# Mutating an antibody against a Rhizobium Rap1a protein

A histidine, able both to pack and to hydrogen-bond, stands among aliphatic neighbours on a helix of the target, a Rap1a immunity protein domain-containing protein from Rhizobium.

Target sequence: MKLTILAAAAALFATGANAMMAQDLAGNCKSSITLAGNYVMGFMEKWRWDEVVFDSVVKMGMKDEQLFNIARESIVGKFCIPKGANVAHAIVIGCDWVTTHPEKGTWPAERSLMAAYNAAWPCDGS

The binder is an antibody Fv, with its heavy chain (HC) and light chain (LC) each numbered sequentially.

Starting sequences: VH: QVQLQQSGPRLVRPSQTLSLTCAISGDSVNNGFSIWSWIRQSPSRGLEWLGRTAYYGTWRNDYAVSVKSRITVNPDTSRNQFTLQLNSVTPEDTALYYCARTNLANIALGGVLDYWGQGTLVTVSS VL: QSALTQPASVSGSPGQSITISCTGTSSDVERLNYLSWYQQHPDKAPKVLLYEVSKRLSGVSSRFSGSKSGNTASLTISGLQAEDQADYHCSSVTSNSPVVFGGGTKLTVL

This is the structural model for those sequences.
Amino acid sequence: MKLTILAAAAALFATGANAMMAQDLAGNCKSSITLAGNYVMGFMEKWRWDEVVFDSVVKMGMKDEQLFNIARESIVGKFCIPKGANVAHAIVIGCDWVTTHPEKGTWPAERSLMAAYNAAWPCDGS
Amino acid sequence: QVQLQQSGPRLVRPSQTLSLTCAISGDSVNNGFSIWSWIRQSPSRGLEWLGRTAYYGTWRNDYAVSVKSRITVNPDTSRNQFTLQLNSVTPEDTALYYCARTNLANIALGGVLDYWGQGTLVTVSS
Amino acid sequence: QSALTQPASVSGSPGQSITISCTGTSSDVERLNYLSWYQQHPDKAPKVLLYEVSKRLSGVSSRFSGSKSGNTASLTISGLQAEDQADYHCSSVTSNSPVVFGGGTKLTVL
């Protein structure tokens, strides 16, 4: 099967300080994979930047590794993206998770994506 | 056109391992939008989902609690197939076994099974 | 406790409408928004008809419709035909499983 539905899509402007809920993301997964993909890409871009920030702090040295580790896990989660992963995988993981956890539909979508990636991409030996 | 072709033995003795194969045509087992499941059906239990495998840049599996200690689902990209291995079988494992696909692109969301294999009746008996 | 409860059998005459119910527990109301229906003829694999309660897959007759009220989803078959005689299964998700099935309903066309 050839999947061409993830062709480049025009960016949509989000209005205001809207917190997207998991059920809204699930709706986009069902009706517009492009909108779901845009949200997921935004999440991953922020996540990548946060990871870079935490890596920089490690390279400068730390005085309290326990506090640093707690903060890092809270912000960048407990997942490790494998070398074979791409954005299509991130979209599918996120969409599968939100559509299989409808009881968490009122969670912020970013909380759901974090849970999805922690489950799908555990770091080392998991 | 996606087709799932099952193969494997029809008779397995108690305490042995049940092994079934699902060969895929019209799709790839490592398609990032596809999730591959095993389901069984018996008069006493009806349809029962057993487990699934998916490629998310690495392989991830989910198994039903009822069989989690005995089940393995293995993808094989070189043969474009996936297998079910159920260890330590008893007569209660006698059932009609199906493989099936979930595809998250443009159609059913997680959990919906759009293509099924033809079924393999497995009898566990002395 | 069963996750999804269906009647064991229903029957109808050609041309009539029939309804098959699928009831979750009171805690399942949100999960039923992702409920699907499968048709299974004898000696055949199940075939998905509806997903997300009421959405038909391409190629599925408009005689098949779905609805939900509270913790009960319903499949309605209008203009009943002999070939509609089959087993019907509802399916959804639980906190422990991405796929769970109801017990199944045998539809007899009289």

All structures and binding effects here are computed, not measured. Each candidate is made from and compared with the parent sequence, the best design so far.

## Candidate 1: HC T58→F

Q: HC T58 lies in CDR-H2, its contacts unknown because the starting design has no reliable pose. Is the T58→F variant a stronger or weaker binder than the parent sequence?

A: Weaker, by prediction. Its placement is also uncertain, so contacts cannot explain why.

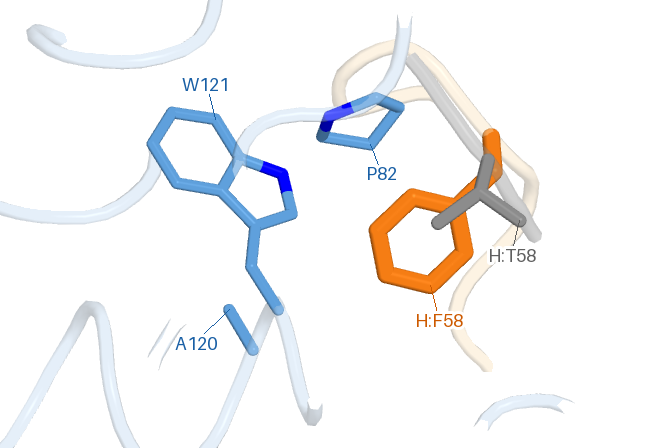
HC T58→F, with the old side chain gray, the new one orange, and target P82, A120 and W121 blue. Dashes in these pictures mark polar contacts in a single prediction; the text counts only contacts that most of the models share.

## Candidate 2: HC G57→M

Q: The contacts of neighbouring HC G57 are likewise unknown. How would G57→M change the interaction?

A: It is predicted to weaken it. No dependable pose emerges, though the loop may need glycine's flexibility or small size.

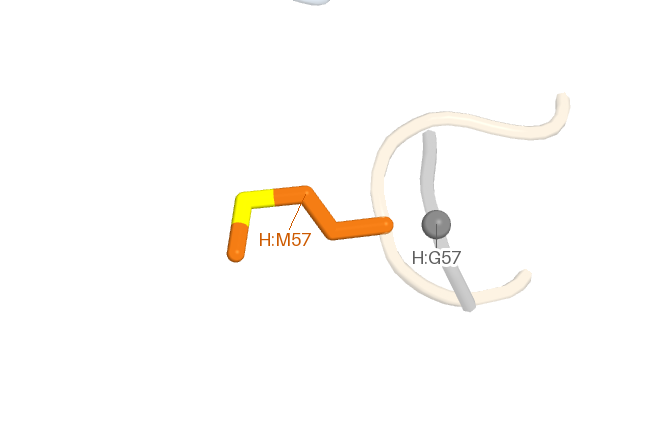
HC G57→M, with no target residue near enough to draw.

## Candidate 3: HC T58→I

Q: How would binding shift if the starting design took on HC T58→I?

A: Modelled binding strengthens, and this becomes the parent sequence. A well-defined pose appears, with HC I58 against target P82. Isoleucine keeps threonine's branching but is nonpolar, and probably fits beside the proline better than phenylalanine does.

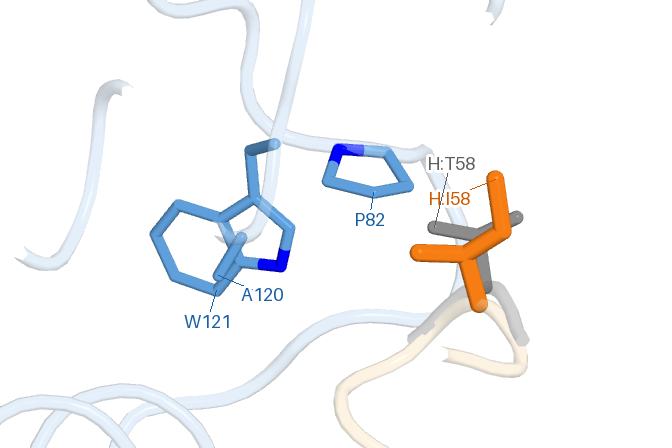
HC T58→I with target P82, A120 and W121.

## Candidate 4: HC Y56→S and HC G110→S

Q: HC Y56 rests on target I93 and makes a backbone hydrogen bond to target W121, while HC G110 in CDR-H3 has no consistent contact. Is a variant with serine at both positions stronger or weaker?

A: Far weaker, by prediction, with no clear pose. Losing the ring against I93 is a plausible cause, but changing the glycine could also disturb CDR-H3.

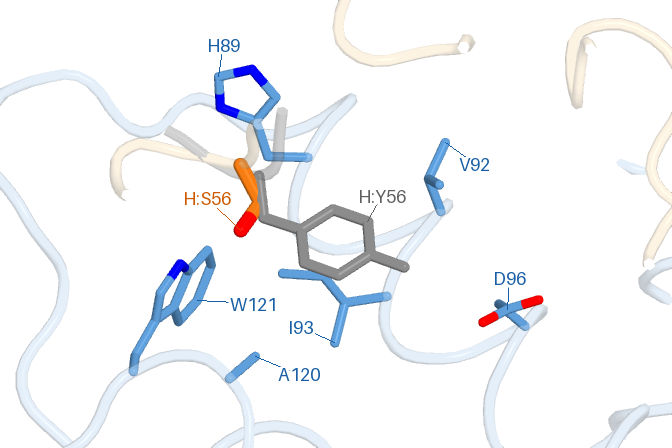
HC Y56→S with target residues including I93, A120 and W121.

## Candidate 5: HC G32→W and LC V93→N

Q: HC G32 in CDR-H1 grazes target H89 and V92, and LC V93 in CDR-L3 meets target P102. How would tryptophan and asparagine, respectively, change the interaction?

A: They are predicted to weaken it greatly, leaving the pose unresolved. Tryptophan may be too large beside the helix, or asparagine too polar beside proline.

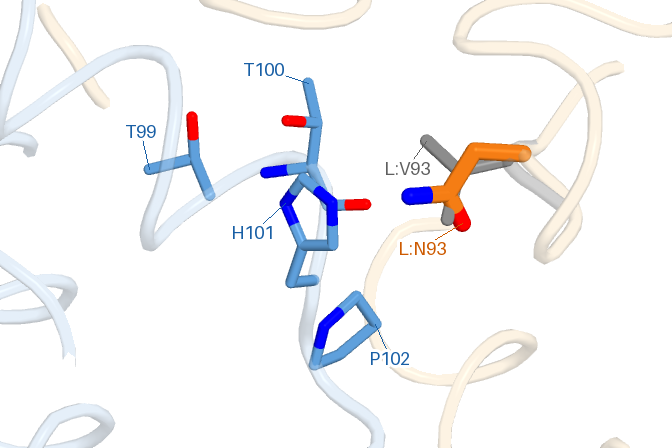
LC V93→N with target T99, T100, H101 and P102.

## Candidate 6: HC F33→H and LC Y34→D

Q: HC F33 lies against target V92. LC Y34 in CDR-L1 contacts target K30, T99 and P102, and hydrogen-bonds to the lysine. How would binding shift with F33→H and Y34→D?

A: Computed binding weakens sharply, and no placement is convincing. Both mutations put more polar groups at packing positions, so either could be responsible.

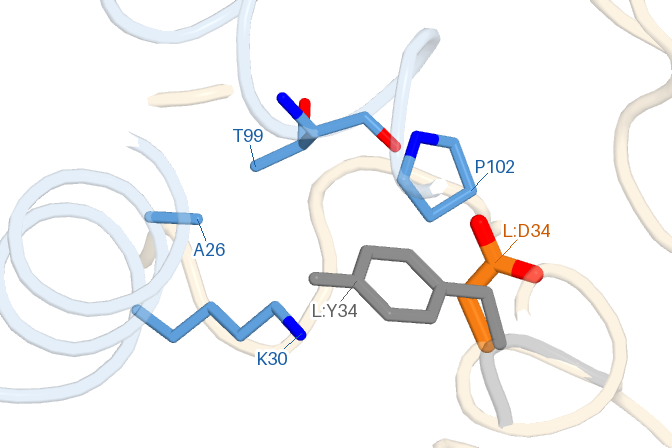
LC Y34→D with target A26, K30, T99 and P102.

## Candidate 7: HC G57→F and LC Y34→F

Q: HC G57 brushes target P82, G84, A85 and H89, while LC Y34 hydrogen-bonds to target K30. Is the double phenylalanine variant stronger or weaker?

A: Much weaker in the prediction, without a trustworthy pose. Crowding at HC 57 would agree with candidate 2, although the effect of the lost hydroxyl cannot be separated.

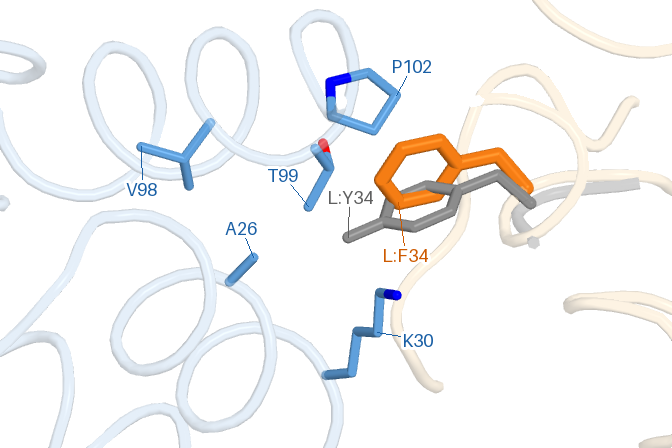
LC Y34→F with target residues including K30, T99 and P102.

## Candidate 8: HC R60→L

Q: HC R60 in CDR-H2 hydrogen-bonds to the backbone of target A119 and S126 and lies along target A120 and P122. How would leucine change the interaction?

A: It is expected to weaken it severely, and the pose becomes uncertain. Leucine lacks arginine's reach and side-chain hydrogen-bond donors, which probably suit the target's tail.

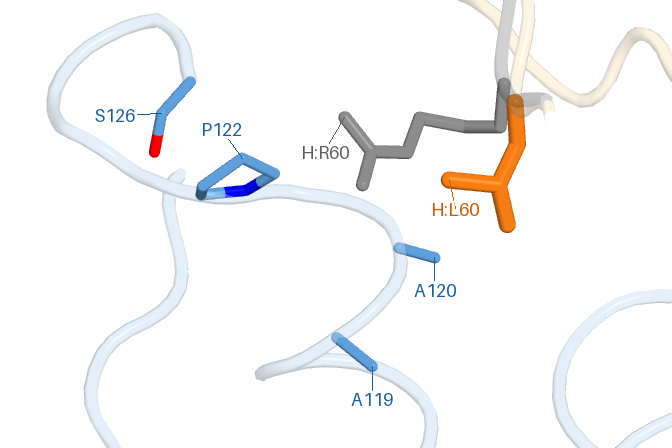
HC R60→L with target A119, A120, P122 and S126.

## Candidate 9: HC Y55→A

Q: HC Y55 in CDR-H2 leans on the histidine, target H89. How would binding shift with alanine there?

A: Predicted binding falls steeply, with no settled pose. A methyl group probably cannot replace a broad aromatic surface against the histidine.

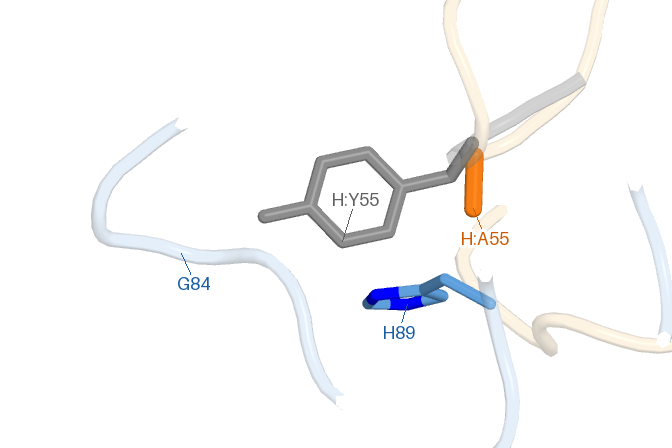
HC Y55→A with target G84 and H89.

## Candidate 10: HC I35→Y and HC Y55→Q

Q: HC I35 in CDR-H1 just reaches target D96, and HC Y55 meets target H89. Is the variant with I35→Y and Y55→Q stronger or weaker?

A: Far weaker, as modelled, and it cannot be placed reliably. Candidate 9 suggests the missing ring at HC 55 as the cause, though this pair isolates neither mutation.

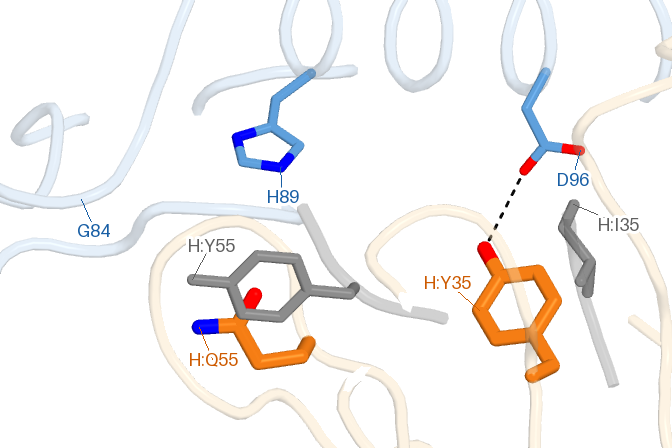
HC I35→Y and HC Y55→Q with target G84, H89 and D96.

## Candidate 11: HC G32→V

Q: HC G32 only skims target H89 and V92. How would valine change the interaction?

A: It is predicted to strengthen it, and the mutation is kept. HC V32 nestles against target A88 and H89, probably filling space that glycine leaves empty. Elsewhere, HC I107 gains contact with target D96 and LC R31 hydrogen-bonds to the backbone of target T100, while LC V93 loses its contact with target P102.

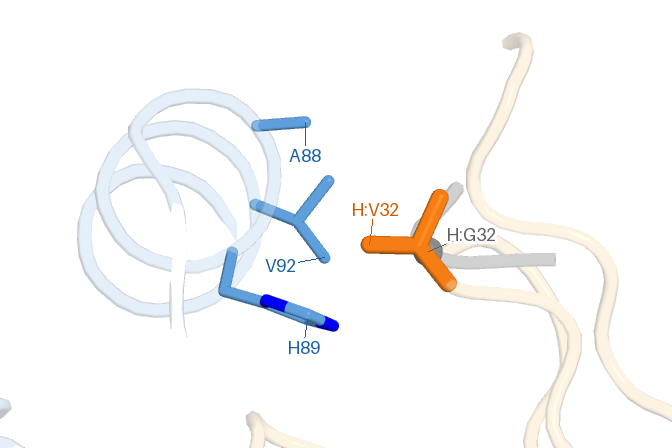
HC G32→V with target A88, H89 and V92.

## Candidate 12: HC Y56→K and HC A108→Q

Q: HC Y56 now contacts target I93 and A120 and keeps its backbone bond to target W121. HC A108 in CDR-H3 lightly touches target K30. How would binding shift with Y56→K and A108→Q?

A: Computed binding weakens greatly, and the pose is unclear. As in candidate 4, a polar replacement for HC Y56 may suit this nonpolar patch poorly, but again a second mutation could contribute.

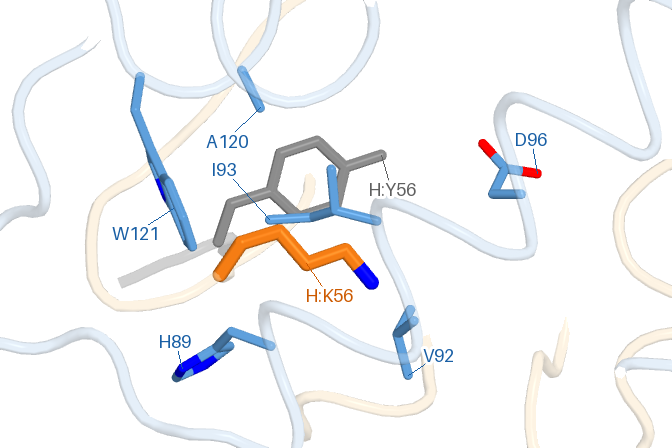
HC Y56→K with target residues including I93, A120 and W121.

## Candidate 13: HC F33→Y and LC Y34→L

Q: HC F33 sits on target V92, while LC Y34 contacts target K30 and P102 and hydrogen-bonds to the former. Is the variant with F33→Y and Y34→L stronger or weaker?

A: Stronger, by prediction, and both mutations join the parent sequence. HC Y33 stays on target V92, and LC L34 fits against target T100 and P102. HC G57 gains a backbone hydrogen bond to target H89, and LC E30 meets target E103. The tyrosine's bond to K30 thus seems dispensable here. The interface may seat better overall, but neither mutation can be credited alone.

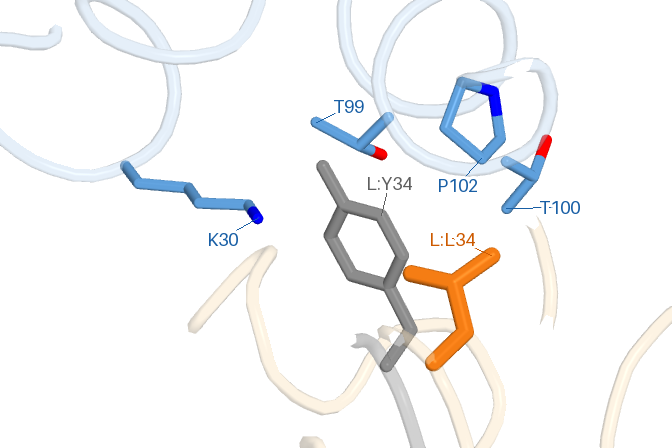
LC Y34→L with target K30, T99, T100 and P102.

## Candidate 14: HC Y55→F and LC V29→A

Q: HC Y55 rests against target H89, and LC V29 in CDR-L1 has no lasting contact. How would Y55→F and V29→A change the interaction?

A: They strengthen the modelled interaction, and both carry forward. HC F55 still meets H89, suggesting that the ring matters more than the hydroxyl, and LC A29 finds no steady partner. These contacts do not explain the gain.

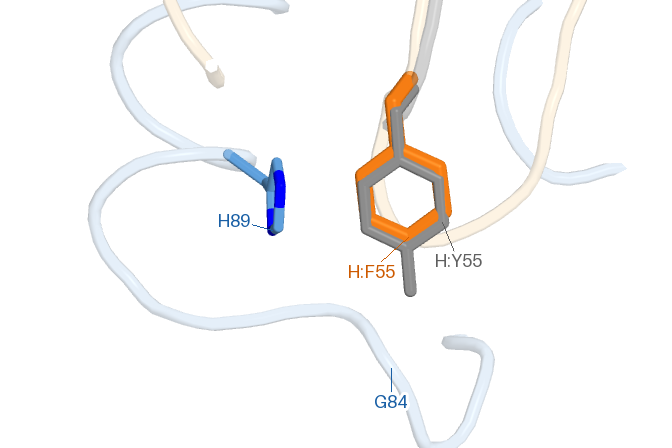
HC Y55→F with target G84 and H89.

## Candidate 15: HC I35→Y

Q: HC I35 makes only glancing contact with target D96. How would binding shift with I35→Y alone?

A: Predicted binding stays about level, so the parent sequence is retained. HC Y35 packs against D96 and hydrogen-bonds to it, but the cost of stripping water from the aspartate may cancel the benefit. This points further to Y55→Q in candidate 10, although the background differs.

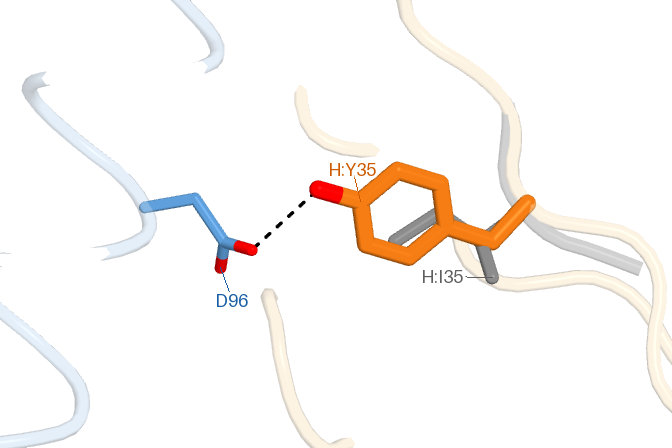
HC I35→Y with target D96.

## Candidate 16: HC I58→F

Q: HC I58 presses against target P82. Is the I58→F variant stronger or weaker than the parent sequence?

A: Far weaker, as computed, with no reliable pose. Phenylalanine also ranks below threonine here, which suggests that the space suits a compact, branched side chain.

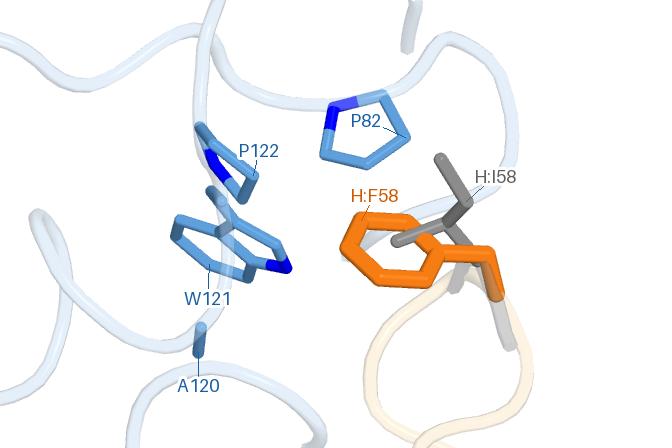
HC I58→F with target P82, A120, W121 and P122.

## The final design

Candidate 14 is the best overall, with far stronger predicted binding than the start. It carries HC G32→V, F33→Y, Y55→F and T58→I, plus LC V29→A and Y34→L.

Final sequences: VH: QVQLQQSGPRLVRPSQTLSLTCAISGDSVNNVYSIWSWIRQSPSRGLEWLGRTAFYGIWRNDYAVSVKSRITVNPDTSRNQFTLQLNSVTPEDTALYYCARTNLANIALGGVLDYWGQGTLVTVSS VL: QSALTQPASVSGSPGQSITISCTGTSSDAERLNLLSWYQQHPDKAPKVLLYEVSKRLSGVSSRFSGSKSGNTASLTISGLQAEDQADYHCSSVTSNSPVVFGGGTKLTVL

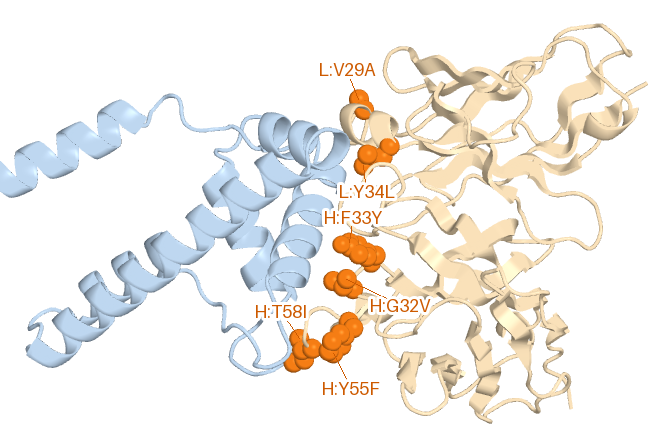
The final complex, with the target pale blue, the binder pale orange and side chains that differ from the start as orange spheres.

## What this target wants

The predictions favor compact, branched hydrophobes at HC 32, against target A88, H89 and V92, and at HC 58, against target P82. They also favor an aromatic ring at HC 55 beside target H89, and arginine at HC 60 along target A120 and P122. Paired mutations give less direct support to aromatics at HC 33 and 56, over target V92 and I93, and to leucine at LC 34 by target P102.

In the final model, nonpolar HC L104 and I107 cover the helix around target D96, while salt bridges join LC R31 to target E103 and LC E52 to target K30. No candidate varies these positions.

The predictions disfavor bulk at HC 57, phenylalanine at HC 58 and leucine at HC 60, as well as designs that trade the interface's aromatic rings for small or polar side chains.